Client: A helical glutamate stands out at this site, with the nanobody's CDR2 loop gathered around it. It belongs to the target, a nucleotidyltransferase domain-containing protein from Bacteroidota.

Target sequence: MLHDYVDICRELVLSTIDSNRYAVFLFGSRARGNHFPHSDIDIGLWGNEEMDARTMLDLEEALENSMIPYKVDLVDFKRTDESFRKVALENIVIWNSPPAFHWPLTTTTVH

Starting nanobody: QVQLQESGGGLVQAGGSLRLSCAASRSDVTILVLNWYRQPPGMQRELVATIVLSDRTLYADSVKGRFTISRDRARNTVYLQMNSLKPEDTGVYYCNARILDLLTGIKRAYWGQGTQVTVSS

Backbone model:
Amino acid sequence: MLHDYVDICRELVLSTIDSNRYAVFLFGSRARGNHFPHSDIDIGLWGNEEMDARTMLDLEEALENSMIPYKVDLVDFKRTDESFRKVALENIVIWNSPPAFHWPLTTTTVH
Amino acid sequence: QVQLQESGGGLVQAGGSLRLSCAASRSDVTILVLNWYRQPPGMQRELVATIVLSDRTLYADSVKGRFTISRDRARNTVYLQMNSLKPEDTGVYYCNARILDLLTGIKRAYWGQGTQVTVSS
Repeated sequence: MLHDYVDICRELVLSTIDSNRYAVFLFGSRARGNHFPHSDIDIGLWGNEEMDARTMLDLEEALENSMIPYKVDLVDFKRTDESFRKVALENIVIWNSPPAFHWPLTTTTVH
Repeated sequence: QVQLQESGGGLVQAGGSLRLSCAASRSDVTILVLNWYRQPPGMQRELVATIVLSDRTLYADSVKGRFTISRDRARNTVYLQMNSLKPEDTGVYYCNARILDLLTGIKRAYWGQGTQVTVSS
């Protein structure tokens, strides 16, 4: 079974970003557990400021060059609105939480 | 600064085996992700295998079942065991790694210089 692809995706992302600056989490259908086998992997990235272009390029290159057979969607949550966040944060798997990062109180984490 | 050094390339007959090594030049670093790429003659470089910090691995379909990537953490070295080699496996093999500098906390990507693998029929 290929649970390893999501775990490898996590390791690629965490190996690329500055873990002190960005919260990183899985959201969407894979976090809810209602995904199809080939569903996209939806990854949230959330820092105090919008993600700089170099970091986004590094992430895109790491994932595009990977052999992960699913589409990986990277979402800079600083650039999202409240209605999107409300839905997206209903079921997340946290991959990284910087000490200074504050999750909205309505965030629901799954394992 | 970190240097990556590939070794283990050479000439081998079809059906044979080679083991490539990629070693980091410093012991005070951690290899977070290491990729083996190959560049066949006259073609674009292609990803062959990946190992991540947890030792989870991914392989290109063309090498699954024949190649195995592994790590020796004590030597800060990653290997590519290549079995059942085919002429199509001929190319320059490069390691590429994202490395954490344990002194500074900085993560950076590095490329090795490459090692030639030639598989004769």

Consultant: That is target E11, numbering sequentially along each chain rather than by an antibody scheme. It meets binder V52, L53, S54 and R56. Nearby, target I8, L12 and M67 offer hydrophobic surface, while CDR3 reaches the stretch around target S15. All structures and binding effects here are computed, not measured.

Client: What does K107S, in CDR3, do in the first round?

Consultant: It makes a far poorer predicted binder. The lysine hydrogen-bonds to target S19 and the backbone of L14 and I17, and rests against S15. Serine is probably too short to do this, and the variant has no reliable pose.

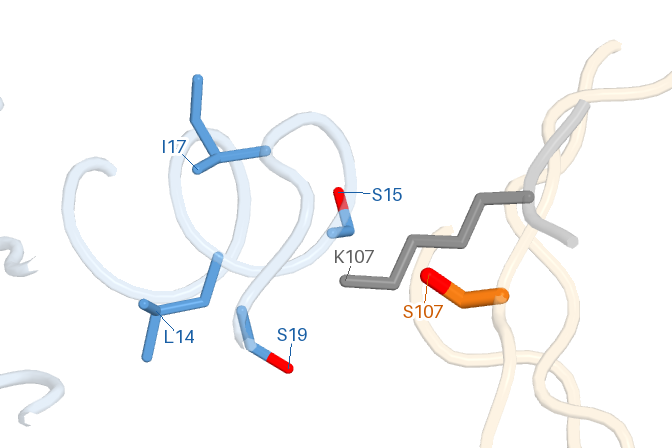
K107S beside target L14, S15, I17 and S19, with the old side chain gray, the new one orange and target residues blue. Dashes in these pictures mark polar contacts in a single prediction; some don't hold up in repeat predictions, and the text doesn't count them.

Client: And S54I in CDR2, together with K107H?

Consultant: Predicted binding is much poorer, with no trustworthy placement. Isoleucine lacks the hydroxyl that binder S54 offers target E11, and histidine lacks lysine's reach. Either loss could be responsible.

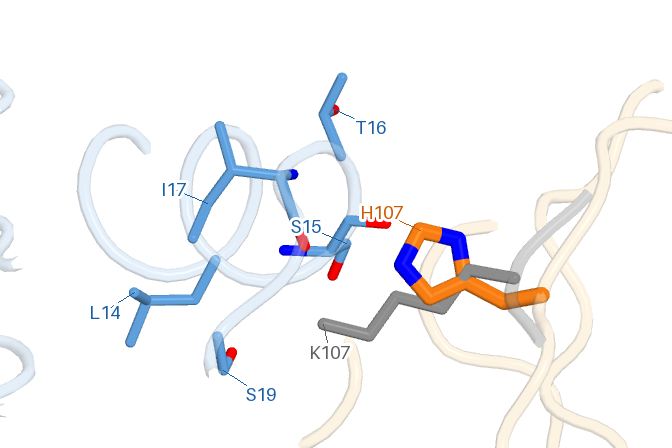
K107H, laid onto the earlier pose, near target L14, S15, T16, I17 and S19.

Client: What about the aromatic pair V33Y and K107F?

Consultant: This is also a far poorer predicted binder, and its pose is unresolved. Tyrosine may crowd the spot where V33, in CDR1, touches target L12, while phenylalanine cannot supply the lysine's hydrogen bonds.

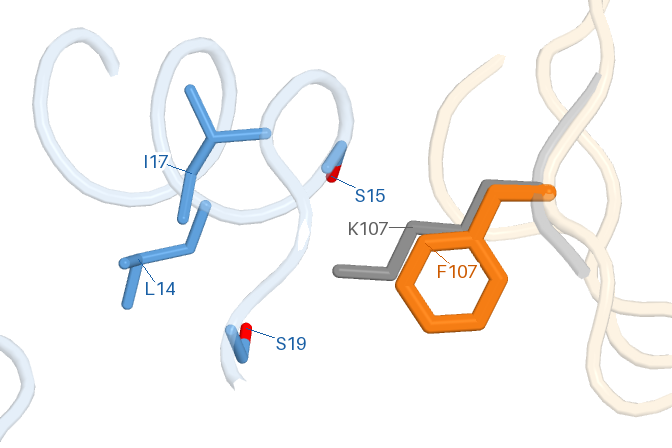
K107F, superimposed on the earlier pose, with target L14, S15, I17 and S19.

Client: How does R98S, in CDR3, fare?

Consultant: Its predicted binding is far poorer. The arginine lies against target S15 and T16. A small serine may leave that surface uncovered, though no dependable pose confirms it.

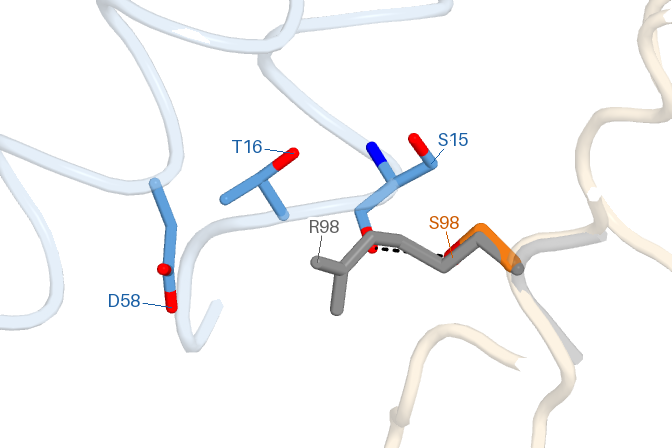
R98S with target S15, T16 and D58.

Client: What happens with R56I in CDR2?

Consultant: The result is a poorer predicted binder. R56 touches target D7 and I8 and forms salt bridges with D7 and E11. Isoleucine cannot pair with those acids, but its placement is uncertain, so charge and shape are both possible causes.

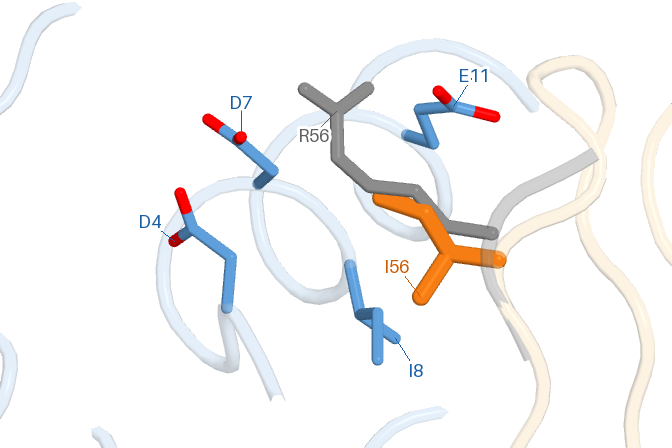
R56I with target D4, D7, I8 and E11.

Client: And Y59T with K107Q?

Consultant: Together they give a much poorer predicted binder that lacks a credible pose. Binder Y59 only grazes target M67, so suspicion falls on replacing the lysine with a shorter, neutral glutamine, although this round cannot separate the edits.

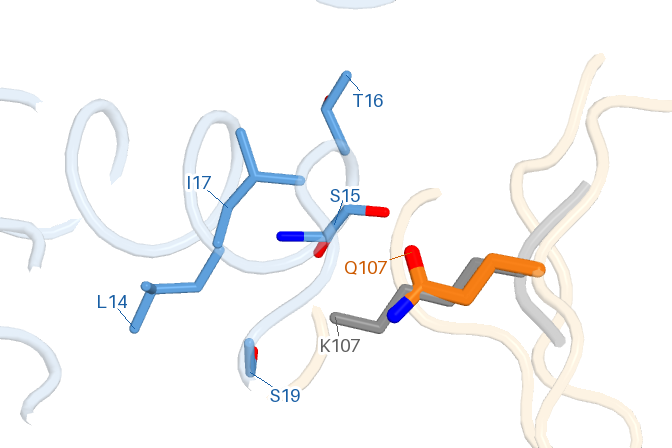
K107Q, laid onto the earlier pose, beside target L14, S15, T16, I17 and S19.

Client: What does V33I with K107T give?

Consultant: Another far poorer predicted binder, again without a settled pose. Isoleucine adds bulk where valine meets target L12, and threonine probably cannot reach the target backbone as lysine does.

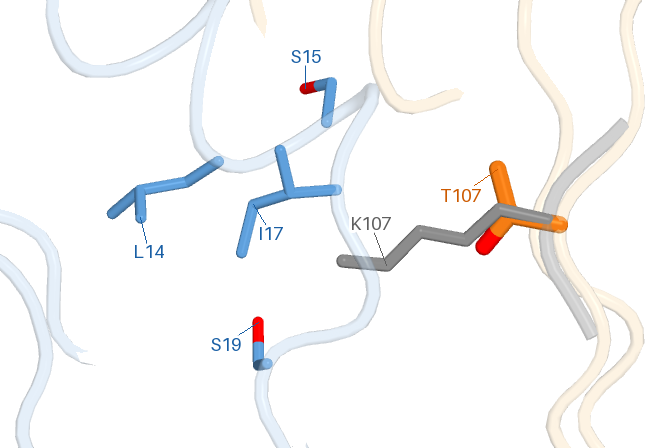
K107T, overlaid on the earlier pose, with target L14, S15, I17 and S19.

Client: How about V52I alone, in CDR2?

Consultant: Modelled binding is much poorer. V52 sits against target E11, and there may be no room for an extra carbon, though the variant cannot be placed reliably. The starting design remains the running best.

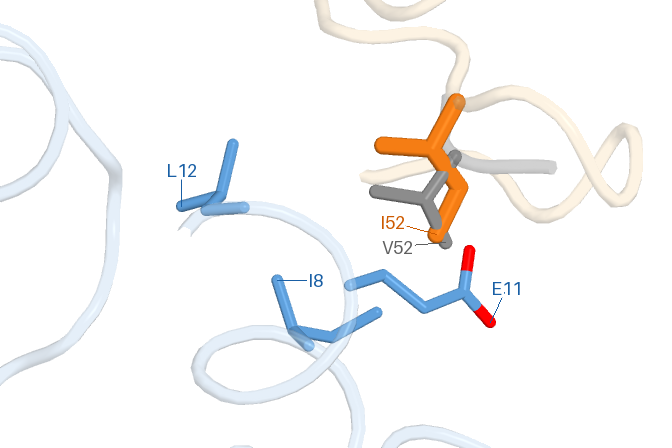
V52I with target I8, E11 and L12.

Client: And L53D, next door?

Consultant: That is a far better predicted binder, and it becomes the running best. Both residues hydrogen-bond to target E11 through their backbone, so the contacts do not explain the gain. Aspartate might suit the loop's shape or its exposure to water.

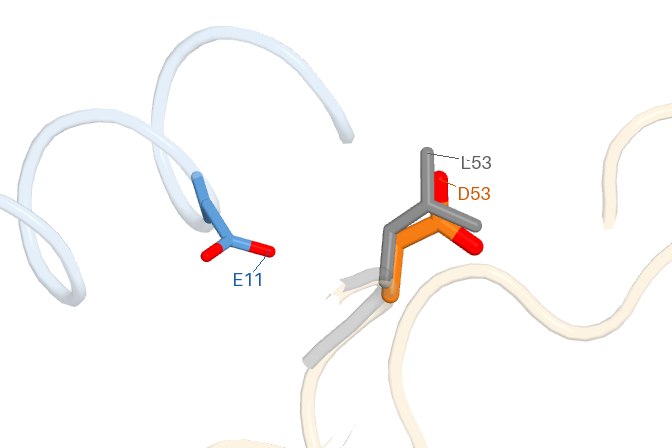
L53D beside target E11.

Client: With D53 carried forward, what does L58N in CDR2 do?

Consultant: It yields a far poorer predicted binder. In the running best, the leucine touches target H3, Y5, I8 and M67, whereas asparagine keeps only M67. A polar amide probably sits badly against this largely hydrophobic patch.

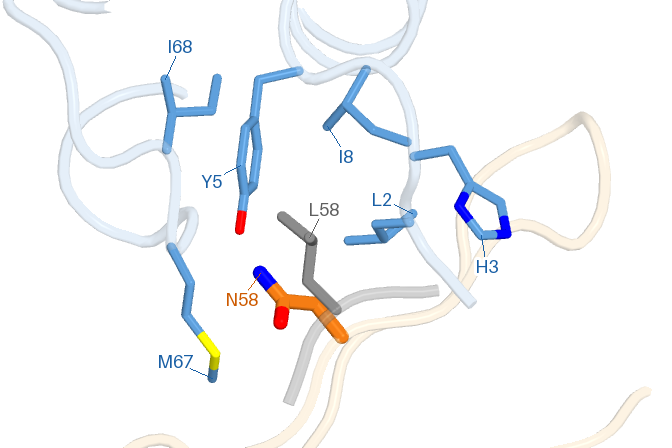
L58N with target L2, H3, Y5, I8, M67 and I68.

Client: What about R56L?

Consultant: This is a better predicted binder, so the edit is kept. The salt bridges to target D7 and E11 go, but so does a like-charge approach to target R10. Leucine rests on target I8, which binder V52 now touches too. The salt bridges therefore look dispensable. The contrast with R56I may reflect side-chain branching or the arrival of binder D53.

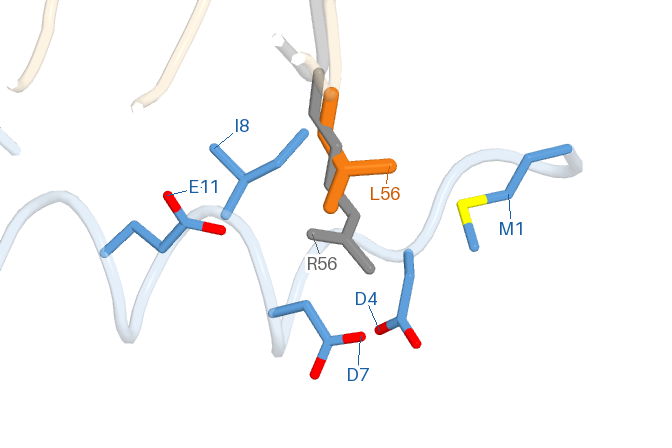
R56L with target M1, D4, D7, I8 and E11.

Client: How does V52T compare with that?

Consultant: It comes out a poorer predicted binder. Threonine stays against target E11 and adds a hydrogen bond to it, but loses I8. Elsewhere, binder L56 gains contact with target D7, and binder R98 forms a salt bridge with target D58. Valine's hydrophobic fit apparently matters more than these additions.

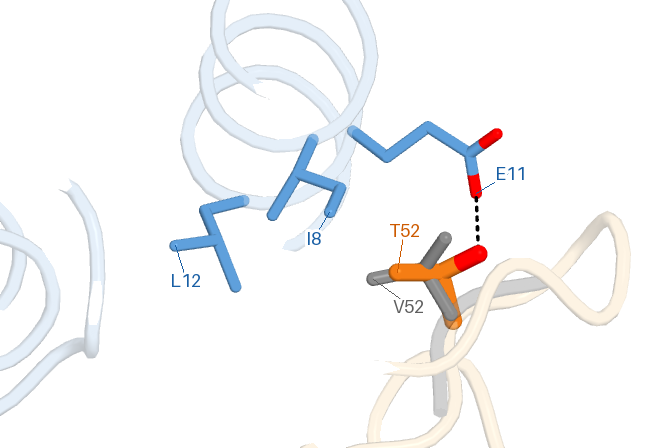
V52T with target I8, E11 and L12.

Client: And L58A combined with R98H?

Consultant: The pair makes a better predicted binder, and both edits join the running best. Alanine keeps target M67 but gives up H3, Y5 and I8. Histidine stays against target S15 and hydrogen-bonds to it, replacing arginine's packing and hydrogen bond at T16. Neither edit can be credited alone, though alanine may avoid the cost of burying asparagine's amide.

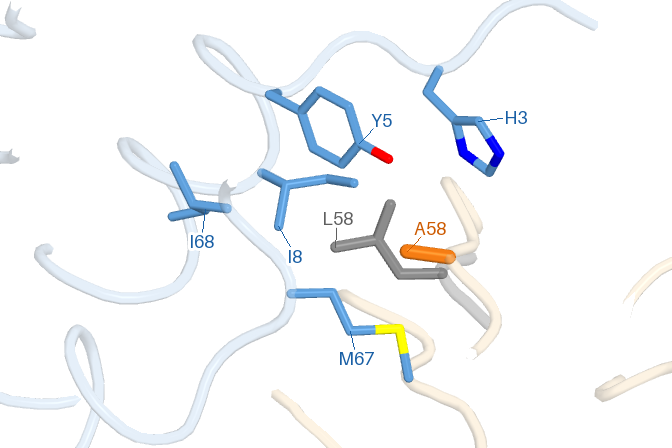
L58A with target H3, Y5, I8, M67 and I68.

Client: What does S54Y do?

Consultant: Predicted binding becomes far poorer, and no convincing pose emerges. Binder S54 holds target E11 through both backbone and side chain. Tyrosine's hydroxyl sits beyond a bulky ring, probably too far out to substitute.

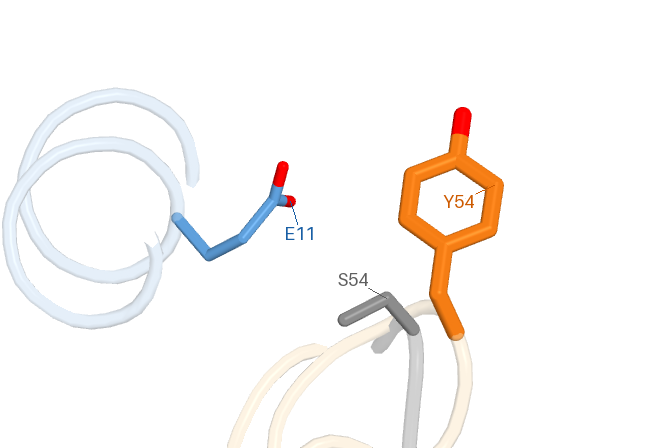
S54Y beside target E11.

Client: How about V33N with the CDR2 edit T50Y?

Consultant: They produce a much poorer predicted binder. Asparagine trades packing on target L12 for a hydrogen bond to S15. Where threonine only brushes target M67, tyrosine touches I8, S66 and M67 and bonds to the S66 backbone. Binder Y37 also gains a hydrogen bond to target N65. However, binder L56 loses target I8, A58 loses target M67, and H98 loses its bond to target S15. The new contacts seem to displace more useful ones.

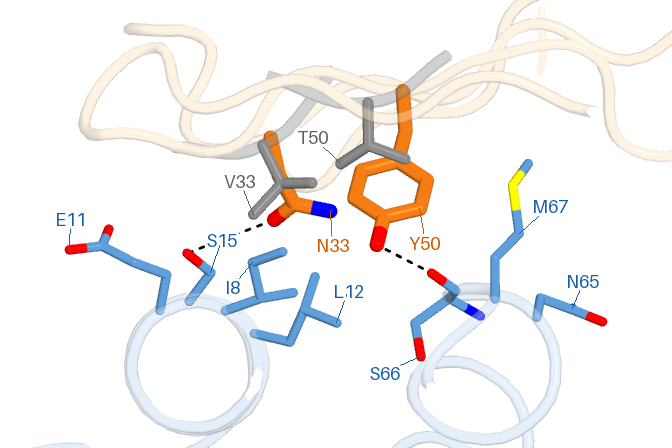
T50Y and V33N with target I8, E11, L12, S15, N65, S66 and M67.

Client: And D53F with L56E?

Consultant: That combination is a poorer predicted binder. Phenylalanine loses the backbone bond to target E11, and binder S54 switches a hydrogen bond from target E11 to D7. L56 touches target D7 and I8 in the running best. Glutamate instead meets target D4 and bonds to its backbone, bringing negative charge near D4 and D7. Repulsion and the loosened hold on E11 could both contribute.

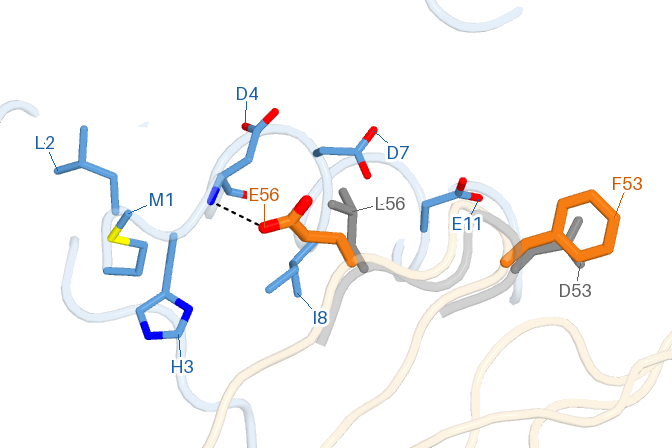
L56E and D53F with target M1, L2, H3, D4, D7, I8 and E11.

Client: What happens with V33T alone?

Consultant: It is a far poorer predicted binder. Threonine still touches target L12, while binder H98 loses its hydrogen bond to target S15 and gains contact with T16. These small shifts hardly explain so large a drop, but a hydroxyl against leucine may be costly.

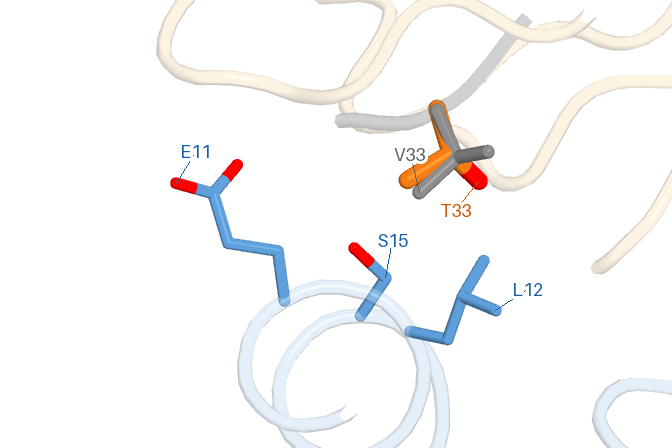
V33T with target E11, L12 and S15.

Client: And Y59N, in CDR2?

Consultant: Predicted binding is about the same, and the running best keeps its tyrosine. Either residue only skims target M67, which suggests this side chain contributes little.

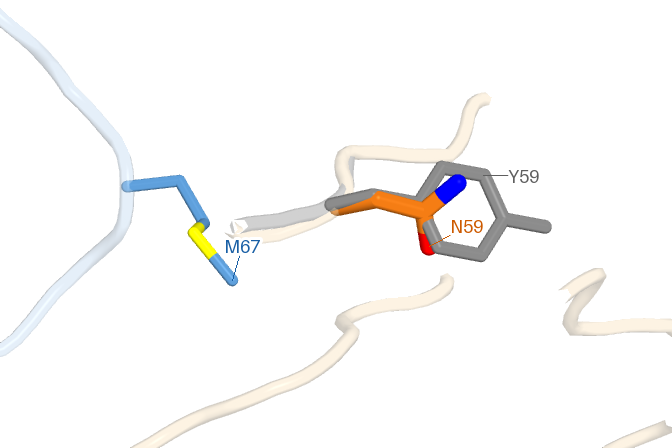
Y59N beside target M67.

Client: Which design is best overall?

Consultant: The one carrying L53D, R56L, L58A and R98H. It is a far better predicted binder than the start, with a confidently modelled interface.

Final nanobody: QVQLQESGGGLVQAGGSLRLSCAASRSDVTILVLNWYRQPPGMQRELVATIVDSDLTAYADSVKGRFTISRDRARNTVYLQMNSLKPEDTGVYYCNAHILDLLTGIKRAYWGQGTQVTVSS

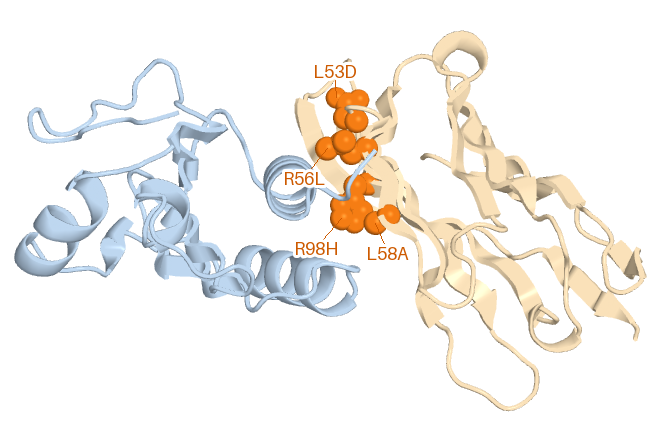
The whole final complex, with the target pale blue, the binder pale orange and side chains that differ from the start as orange spheres.

Client: So what does this target want from a binder?

Consultant: The predictions favor polar anchors with closely fitted hydrophobic contacts around them. Target E11 takes hydrogen bonds from the binder's backbone at 53 and 54 and from the small S54 side chain, with aspartate preferred at 53. In CDR3, the long, charged K107 reaches target S19 and the backbone of L14 and I17. Every design replacing it is predicted to bind far more poorly, though only K107S isolates the effect.

For packing, they favor binder V33 on target L12, V52 on target I8 and E11, and L56 on target D7 and I8. Framework L47, never edited, covers target S66 and M67. Binder A58 and H98 are supported as a pair, meeting target M67 and S15 respectively.

They disfavor polar replacements at binder 33, 52 and 58, extra bulk at 52 and 54, serine at 98 and, less certainly, an acid at 56 near the target's aspartates. At this site, an added hydrogen bond does not appear to repay lost hydrophobic fit at 33 or 52.